Side-chain swaps in a minibinder against SpoIIID

The binder covers a largely helical surface of the sporulation transcriptional regulator SpoIIID, where lysines and arginines surround small threonine and alanine residues. These long basic side chains offer both charged tips for salt bridges and hydrocarbon stems for packing.

Target sequence: MHDYIKERTLRIGRHIVETKKTVRTIAKEFGVSKSTVHKDLTERLPEINPELANQVKEVLEYHKAIRHLRGGEATRKKYKVNPKSEDTAKPVG

The starting design, an 84-residue helical minibinder: PPEEEEEEPGEGVEALRRRARRVDPKDLRGMRRLFRAVKRAMDRDPQAASEAEEIISYLGEQLLAGGNPEAAALAGEIYKYIYD

Structure prediction before any mutation:
Amino acid sequence: MHDYIKERTLRIGRHIVETKKTVRTIAKEFGVSKSTVHKDLTERLPEINPELANQVKEVLEYHKAIRHLRGGEATRKKYKVNPKSEDTAKPVG
Amino acid sequence: PPEEEEEEPGEGVEALRRRARRVDPKDLRGMRRLFRAVKRAMDRDPQAASEAEEIISYLGEQLLAGGNPEAAALAGEIYKYIYD
């Protein structure tokens, strides 16, 4: 692995753990693509510093949780999904 | 070439944060314009990227709190952008 890629990977890894910034923001700050940041953090970092990679993994799972929560909420409200039969009285007969 | 296109002075993240707090979440055209302005600010100033994303996240939250389907659709676009 090239030394500058190793150094970049460690810098990105430390930065995301310390700040919790999104991959998009990190990519812009470091002048690389989002795909490059993902590869650094999920493929390269575990080979360089497994403990830091585990901490990064926790941050990435946190981002996924936000995306899933907010994305799911947005989907429900976009389609106006209502709870079924919560307060609906059924007619007798 | 020392600066961007210069046609537009470009709002700083502080001004954009104030606009975000004033925008009516029901004004979807205004929300879209602001979303684009914040993305442009993020592109122009990498050091402001984190603050710009906070503003974009805030817009998403306001749109979801508003509760109407078109606002929710835009919020979905925002979260997809931030966390893509």

All structures here are computed, so read every effect on binding as a prediction rather than a measurement. Each round alters the best design so far, called the parent, and is compared with it.

Round 1 swaps binder Gly67 to Glu and Tyr83 to Asn. Gly67 lies in a loop without lasting target contact, while Tyr83, in helix 4, rests against target Thr22, His63, Ile66 and Arg67. Is the variant predicted to bind worse than the parent?

Yes, far worse, and no reliable binding pose emerges. Asparagine probably cannot fill the space left by the ring, though the loop swap may contribute.

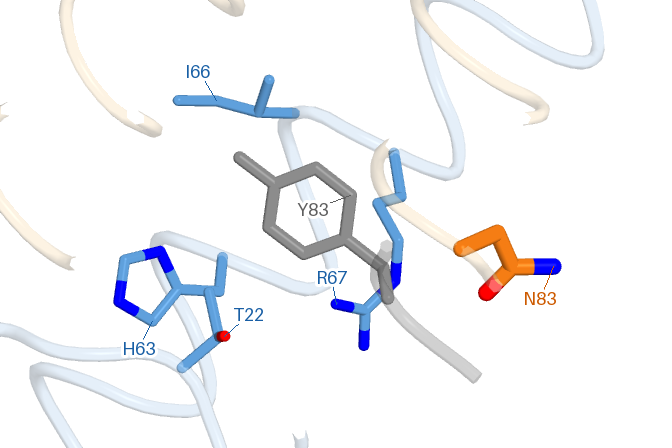
Binder Tyr83 (gray) to Asn (orange), with target Thr22, His63, Ile66 and Arg67 in blue. Each close-up shows one of several predicted models, with close polar atoms joined by dashes; a bond that most other predictions lack is treated as absent in the text.

Round 2 swaps binder Tyr83 to Ile alone, at the same patch. Would this variant be preferred for engaging the target?

No, the parent is predicted to bind far better, and the variant's placement is uncertain. Hydrophobicity alone appears insufficient here: branched isoleucine lacks tyrosine's reach, flat face and hydroxyl.

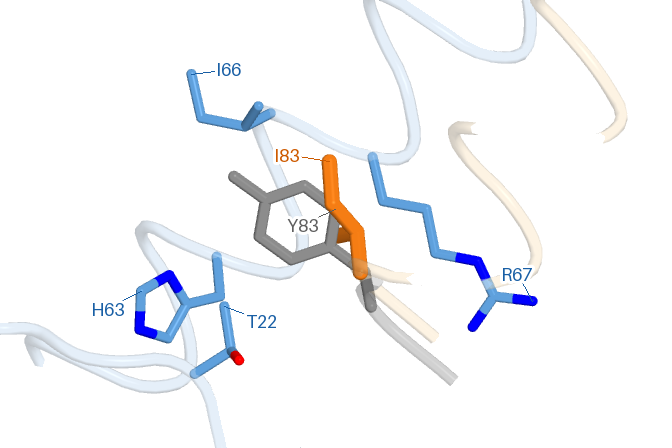
Binder Tyr83 to Ile, beside target Thr22, His63, Ile66 and Arg67.

Round 3 swaps binder Glu53 to Trp and Asp84 to Arg. Glu53, in helix 3, hydrogen-bonds to target Thr22 and Thr25; the terminal Asp84 holds target Lys34 through a salt bridge and a backbone hydrogen bond. Following these swaps, how does binding compare with the parent's?

It is predicted to be far worse, with no dependable pose. Tryptophan cannot accept glutamate's hydrogen bonds, and arginine brings positive charge toward a lysine. Either could explain the loss.

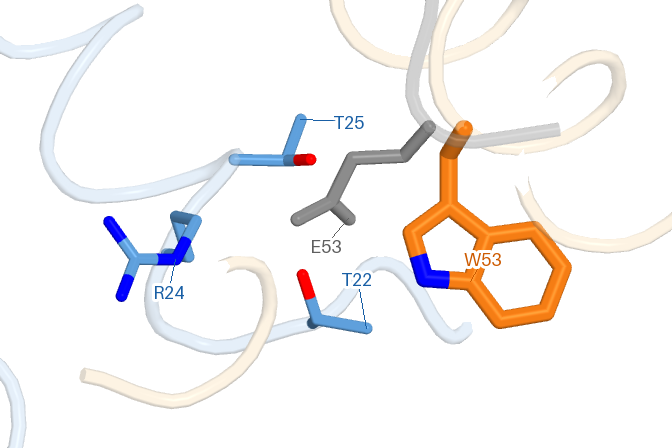
Binder Glu53 to Trp, overlaid on the parent's pose near target Thr22, Arg24 and Thr25.

Round 4 swaps binder Tyr81 to Asn and Tyr83 to Glu in helix 4. Tyr81 leans on target Arg24 and makes a backbone hydrogen bond to it; Tyr83 occupies the patch around target Ile66. What is the likely effect?

Likely a large loss in binding, with no convincing complex modeled. Losing Tyr83 may be enough, so the cost of changing Tyr81 is unclear.

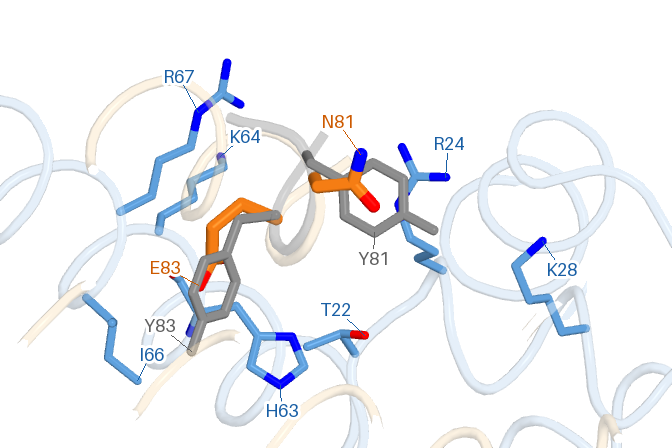
Binder Tyr81 to Asn and Tyr83 to Glu on the parent's pose, with target Thr22, Arg24, His63, Ile66 and Arg67.

Round 5 swaps binder Met42 to Asp and Pro69 to Tyr. Met42, in helix 2, lies against target Arg24 and Lys28; Pro69, starting helix 4, meets target Lys78 and Lys80. Does predicted binding go up, go down or stay flat?

Down, sharply, leaving no trustworthy pose. Aspartate's charge may not compensate for methionine's packing, or tyrosine may disturb the helix start.

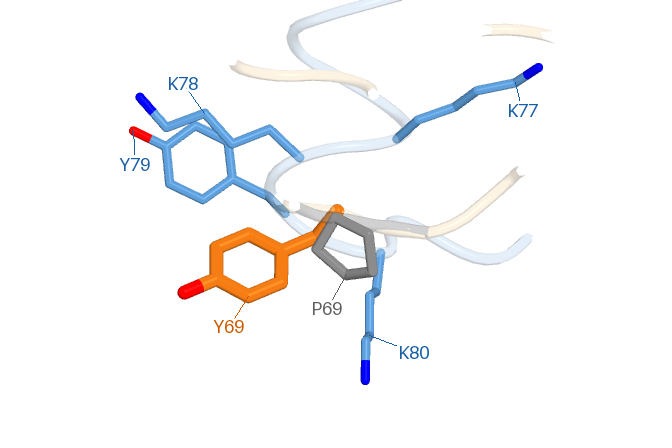
Binder Pro69 to Tyr on the parent's pose, near target Lys77, Lys78, Tyr79 and Lys80.

Round 6 swaps binder Ala72 to Glu and Tyr79 to Glu, both in helix 4. Ala72 nestles among target Ala74, Lys77 and Lys78, and binder Tyr79 contacts target Arg70. Is the variant expected to bind worse?

Yes, far worse, and it cannot be placed with confidence. Crowding at 72 or the missing ring at 79 may outweigh any attraction to the basic surface.

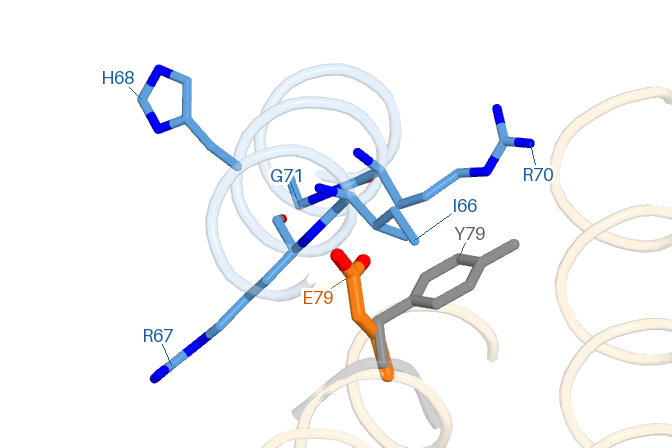
Binder Tyr79 to Glu on the parent's pose, near target Ile66, Arg67 and Arg70.

Round 7 swaps binder Asp43 to Asn in helix 2, where aspartate forms a salt bridge with target Lys28. Would the variant be preferred?

No, predicted binding is about the same, so the parent stays. Asparagine hydrogen-bonds to the same lysine, suggesting that a neutral polar contact suffices.

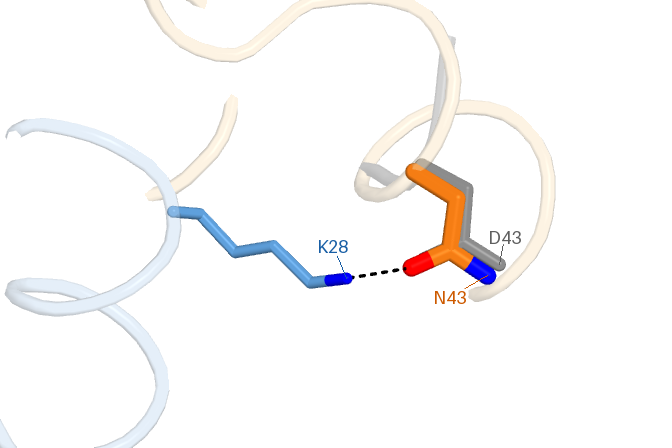
Binder Asp43 to Asn beside target Lys28, with the parent overlaid on the new pose.

Round 8 swaps binder Glu11 to Ile and Ile82 to Asp. Loop residue Glu11 has no consistent target contact, and Ile82, in helix 4, only grazes target Thr22 and Arg24. How does the variant compare with the parent?

Its predicted binding is far worse, with no clear pose. Ile82 may support the neighboring tyrosines in a way aspartate cannot, although the two swaps' effects are inseparable here.

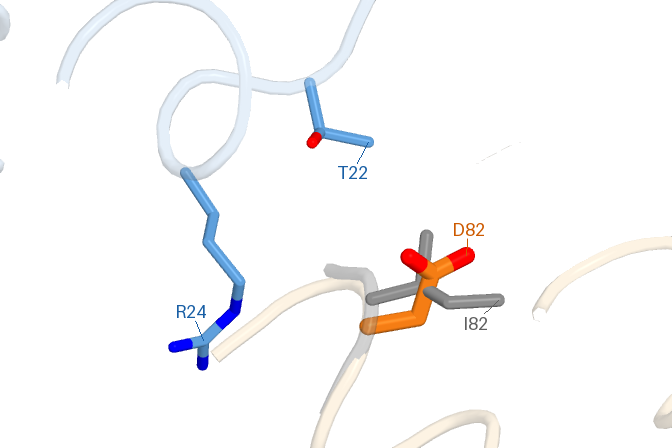
Binder Ile82 to Asp, near target Thr22 and Arg24.

Round 9 swaps binder Ala49 to Gln and Tyr81 to Glu. Ala49, in helix 3, sits against target Thr25, and Tyr81 against target Arg24. What effect is expected?

A large loss in predicted binding, again without a reliable pose. Glutamine may be too long for alanine's space, or glutamate a poor substitute for a ring against arginine.

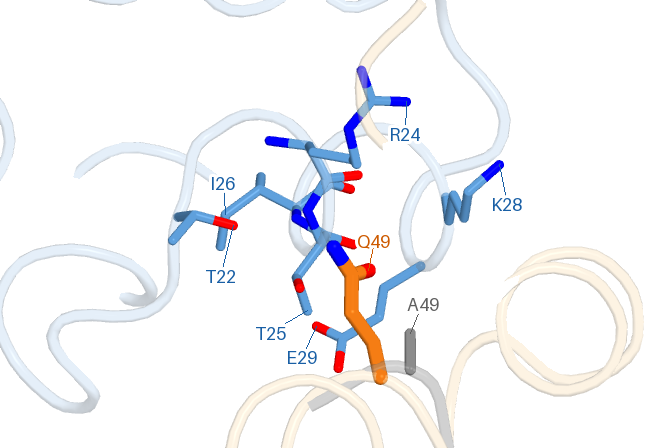
Binder Ala49 to Gln on the parent's pose, near target Arg24, Thr25, Lys28 and Glu29.

Round 10 swaps binder Val13 to Ile in helix 1, where valine makes no sustained target contact. Is predicted binding up, down or flat?

Up, by a wide margin, and this variant becomes the parent. Ile13 also stays off the target, but binder Glu54 gains a salt bridge to target Lys21, while Glu53 adds packing on that lysine and a hydrogen bond to target Thr22's backbone. Binder Ser50 and Ala72 lose contact with target Lys21 and Lys78, respectively. The extra carbon may adjust how the binder's helices pack, an indirect effect the contacts cannot establish.

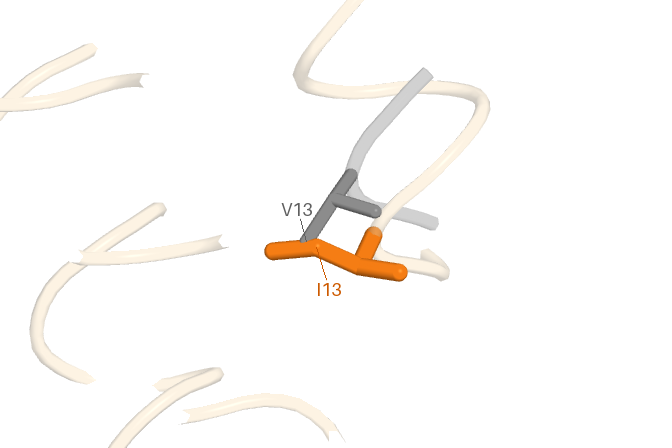
Binder Val13 to Ile, with no target residue near enough to draw.

Round 11 swaps binder Ile82 to Ser. In the new parent, Ile82 makes a backbone hydrogen bond to target Thr22. Is the variant predicted to bind worse?

Yes, far worse. Serine only brushes target Thr22 and Arg24. Binder Ser50 regains target Lys21 and Leu64 shifts from target Arg70 to Glu73 and Ala74, but the Glu54 salt bridge and Met42's packing on target Arg24 disappear. As round 8 also suggests, hydrophobic bulk at 82 may keep the interface aligned.

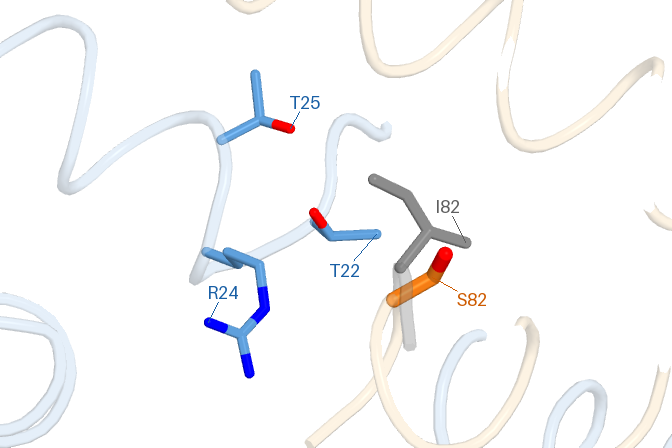
Binder Ile82 to Ser, near target Thr22, Arg24 and Thr25.

Round 12 swaps binder Leu64 to Asn in helix 3, where leucine lies along target Arg70. Would the variant be preferred?

No, the parent is predicted to bind better. Asparagine hardly reaches Arg70, and binder Glu53 and Glu54 lose their hold on target Lys21, although Ala49 picks up target Lys28. Leucine probably suits the arginine's nonpolar stem better than an amide does.

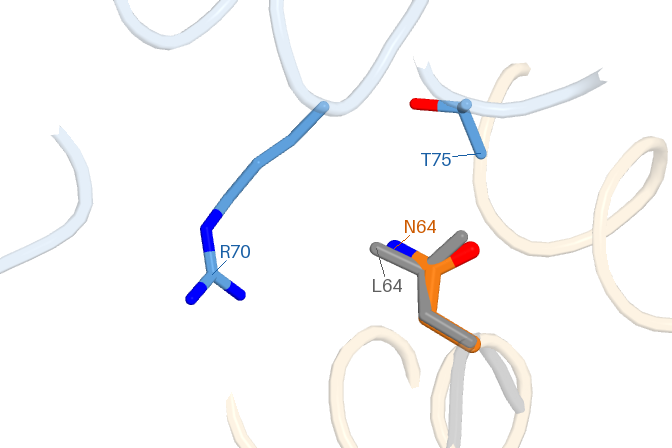
Binder Leu64 to Asn near target Arg70 and Thr75, with the parent overlaid on the new pose.

Round 13 swaps binder Pro69 to Ile. In this parent, the proline has no persistent target contact. How does binding compare afterward?

It is predicted to be far worse. Isoleucine reaches the target's Tyr79, but the binder loses its Glu54 salt bridge, Leu64's contact with target Arg70 and its own Tyr79's contact with target Ile66. Proline may set the start of helix 4, which would also fit round 5.

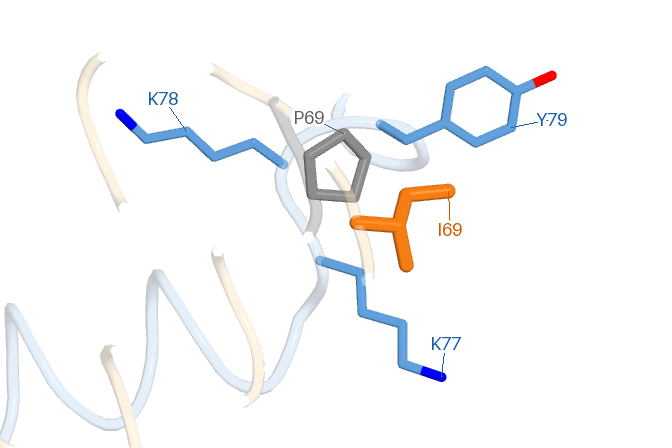
Binder Pro69 to Ile, near target Lys77, Lys78 and Tyr79.

Round 14 swaps binder Met42 to Phe and Lys80 to Asn. Met42 contacts target Arg24 and Lys28, while Lys80, in helix 4, touches target Gly71. What is the likely effect?

Likely a gain in binding, and both swaps enter the parent. Phe42 spans target Arg24, Thr25 and Lys28, whereas Asn80 merely skims target Arg67. At Lys28, binder Ala49 adds packing and Asp43 trades its salt bridge for a backbone hydrogen bond; Ile82 loses its bond to target Thr22. The broader ring may help, as may removing a positive charge near a basic target, but neither swap is tested alone.

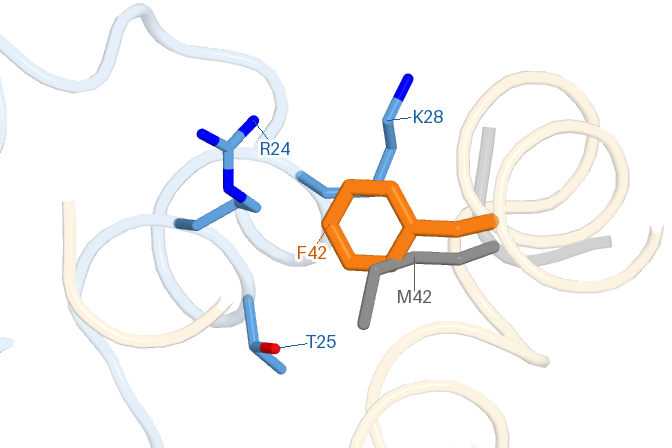
Binder Met42 to Phe, beside target Arg24, Thr25 and Lys28.

Round 15 swaps binder Asn68 to Ser, in the loop before helix 4, where it has no regular target contact. Is predicted binding up, down or flat?

Down. Serine makes no lasting contact either, so the contacts leave this loss unexplained.

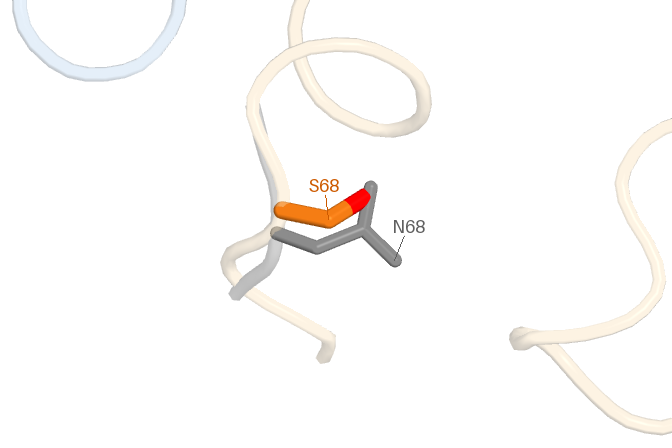
Binder Asn68 to Ser, with no target residue close enough to show.

Round 16 swaps binder Ala72 to Gly, at a position now touching target Ala74, Lys77 and Lys78. Is the variant expected to bind worse?

No, it is predicted to be about equivalent, and the parent is kept. Glycine only grazes target Thr75 and Tyr79, but the backbones of binder Gly76 and target Gly72 gain a hydrogen bond, perhaps offsetting the lost packing.

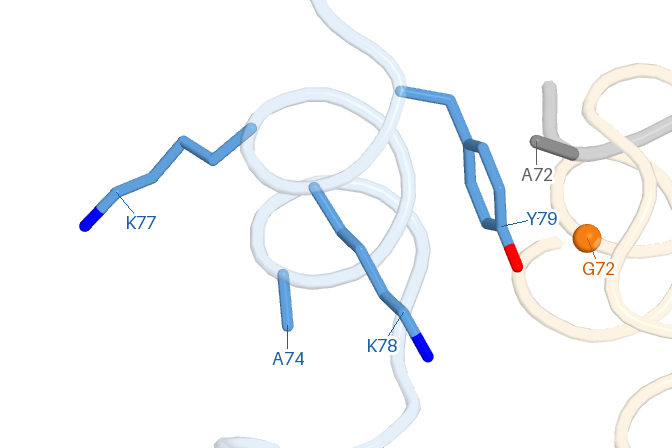
Binder Ala72 to Gly, near target Ala74, Lys77, Lys78 and Tyr79.

Round 17 swaps binder Tyr81 to Phe, removing the hydroxyl from the ring beside target Arg24. Would this variant be preferred?

No, the parent is predicted to bind better. Phenylalanine keeps both the packing and the backbone hydrogen bond, while binder Glu54 adds packing on target Lys21 and Ile82 regains its bond to target Thr22. The hydroxyl seems to matter, but these contacts do not show why.

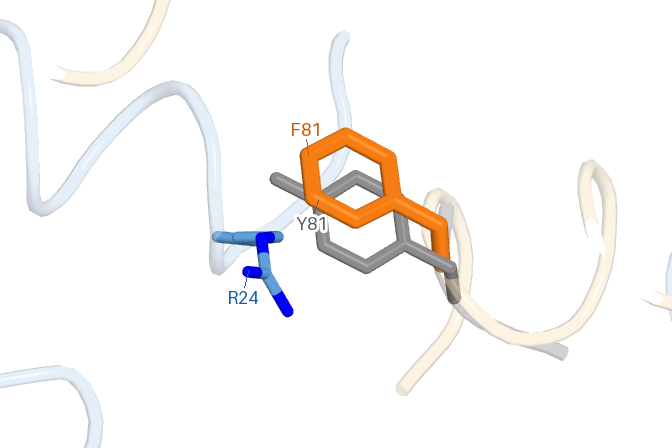
Binder Tyr81 to Phe, beside target Arg24.

The best design is that of round 14, carrying Val13 to Ile, Met42 to Phe and Lys80 to Asn. It has a confidently modeled interface and is predicted to bind far better than the start.

Its sequence: PPEEEEEEPGEGIEALRRRARRVDPKDLRGMRRLFRAVKRAFDRDPQAASEAEEIISYLGEQLLAGGNPEAAALAGEIYNYIYD

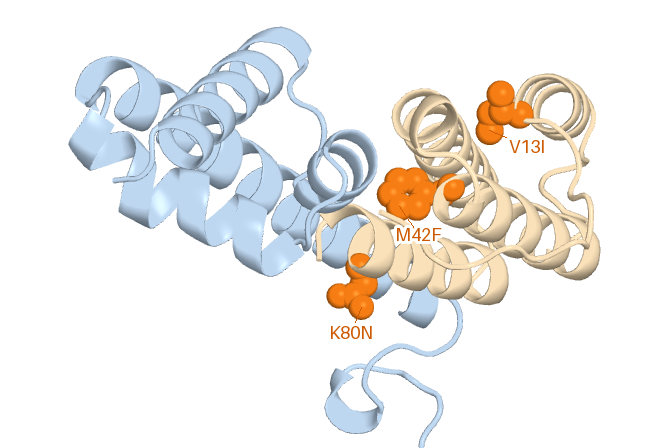
The final complex, with the target pale blue, the binder pale orange and side chains changed from the start as orange spheres.

Against this target, the predictions favor nonpolar packing along basic side chains, supported by well-placed acids. On the binder, that means tyrosine at 83 against target Thr22, His63, Ile66 and Arg67, tyrosine at 81 beside target Arg24, and leucine at 64 on target Arg70. Phenylalanine at 42 is favored in combination with asparagine at 80. Binder Glu53 bonds to target Thr22 and Thr25, while Glu54, Glu61 and Asp84 pair with target Lys21, Arg70 and Lys34, respectively. Position 43 accepts aspartate or asparagine, and 72 alanine or glycine.

The predictions also favor binder Ile13, Asn68, Pro69 and Ile82, which may shape the interface despite little direct contact. They argue against removing the interface rings, making 64 or 82 polar, or trading packing residues for acids simply because the target is positively charged.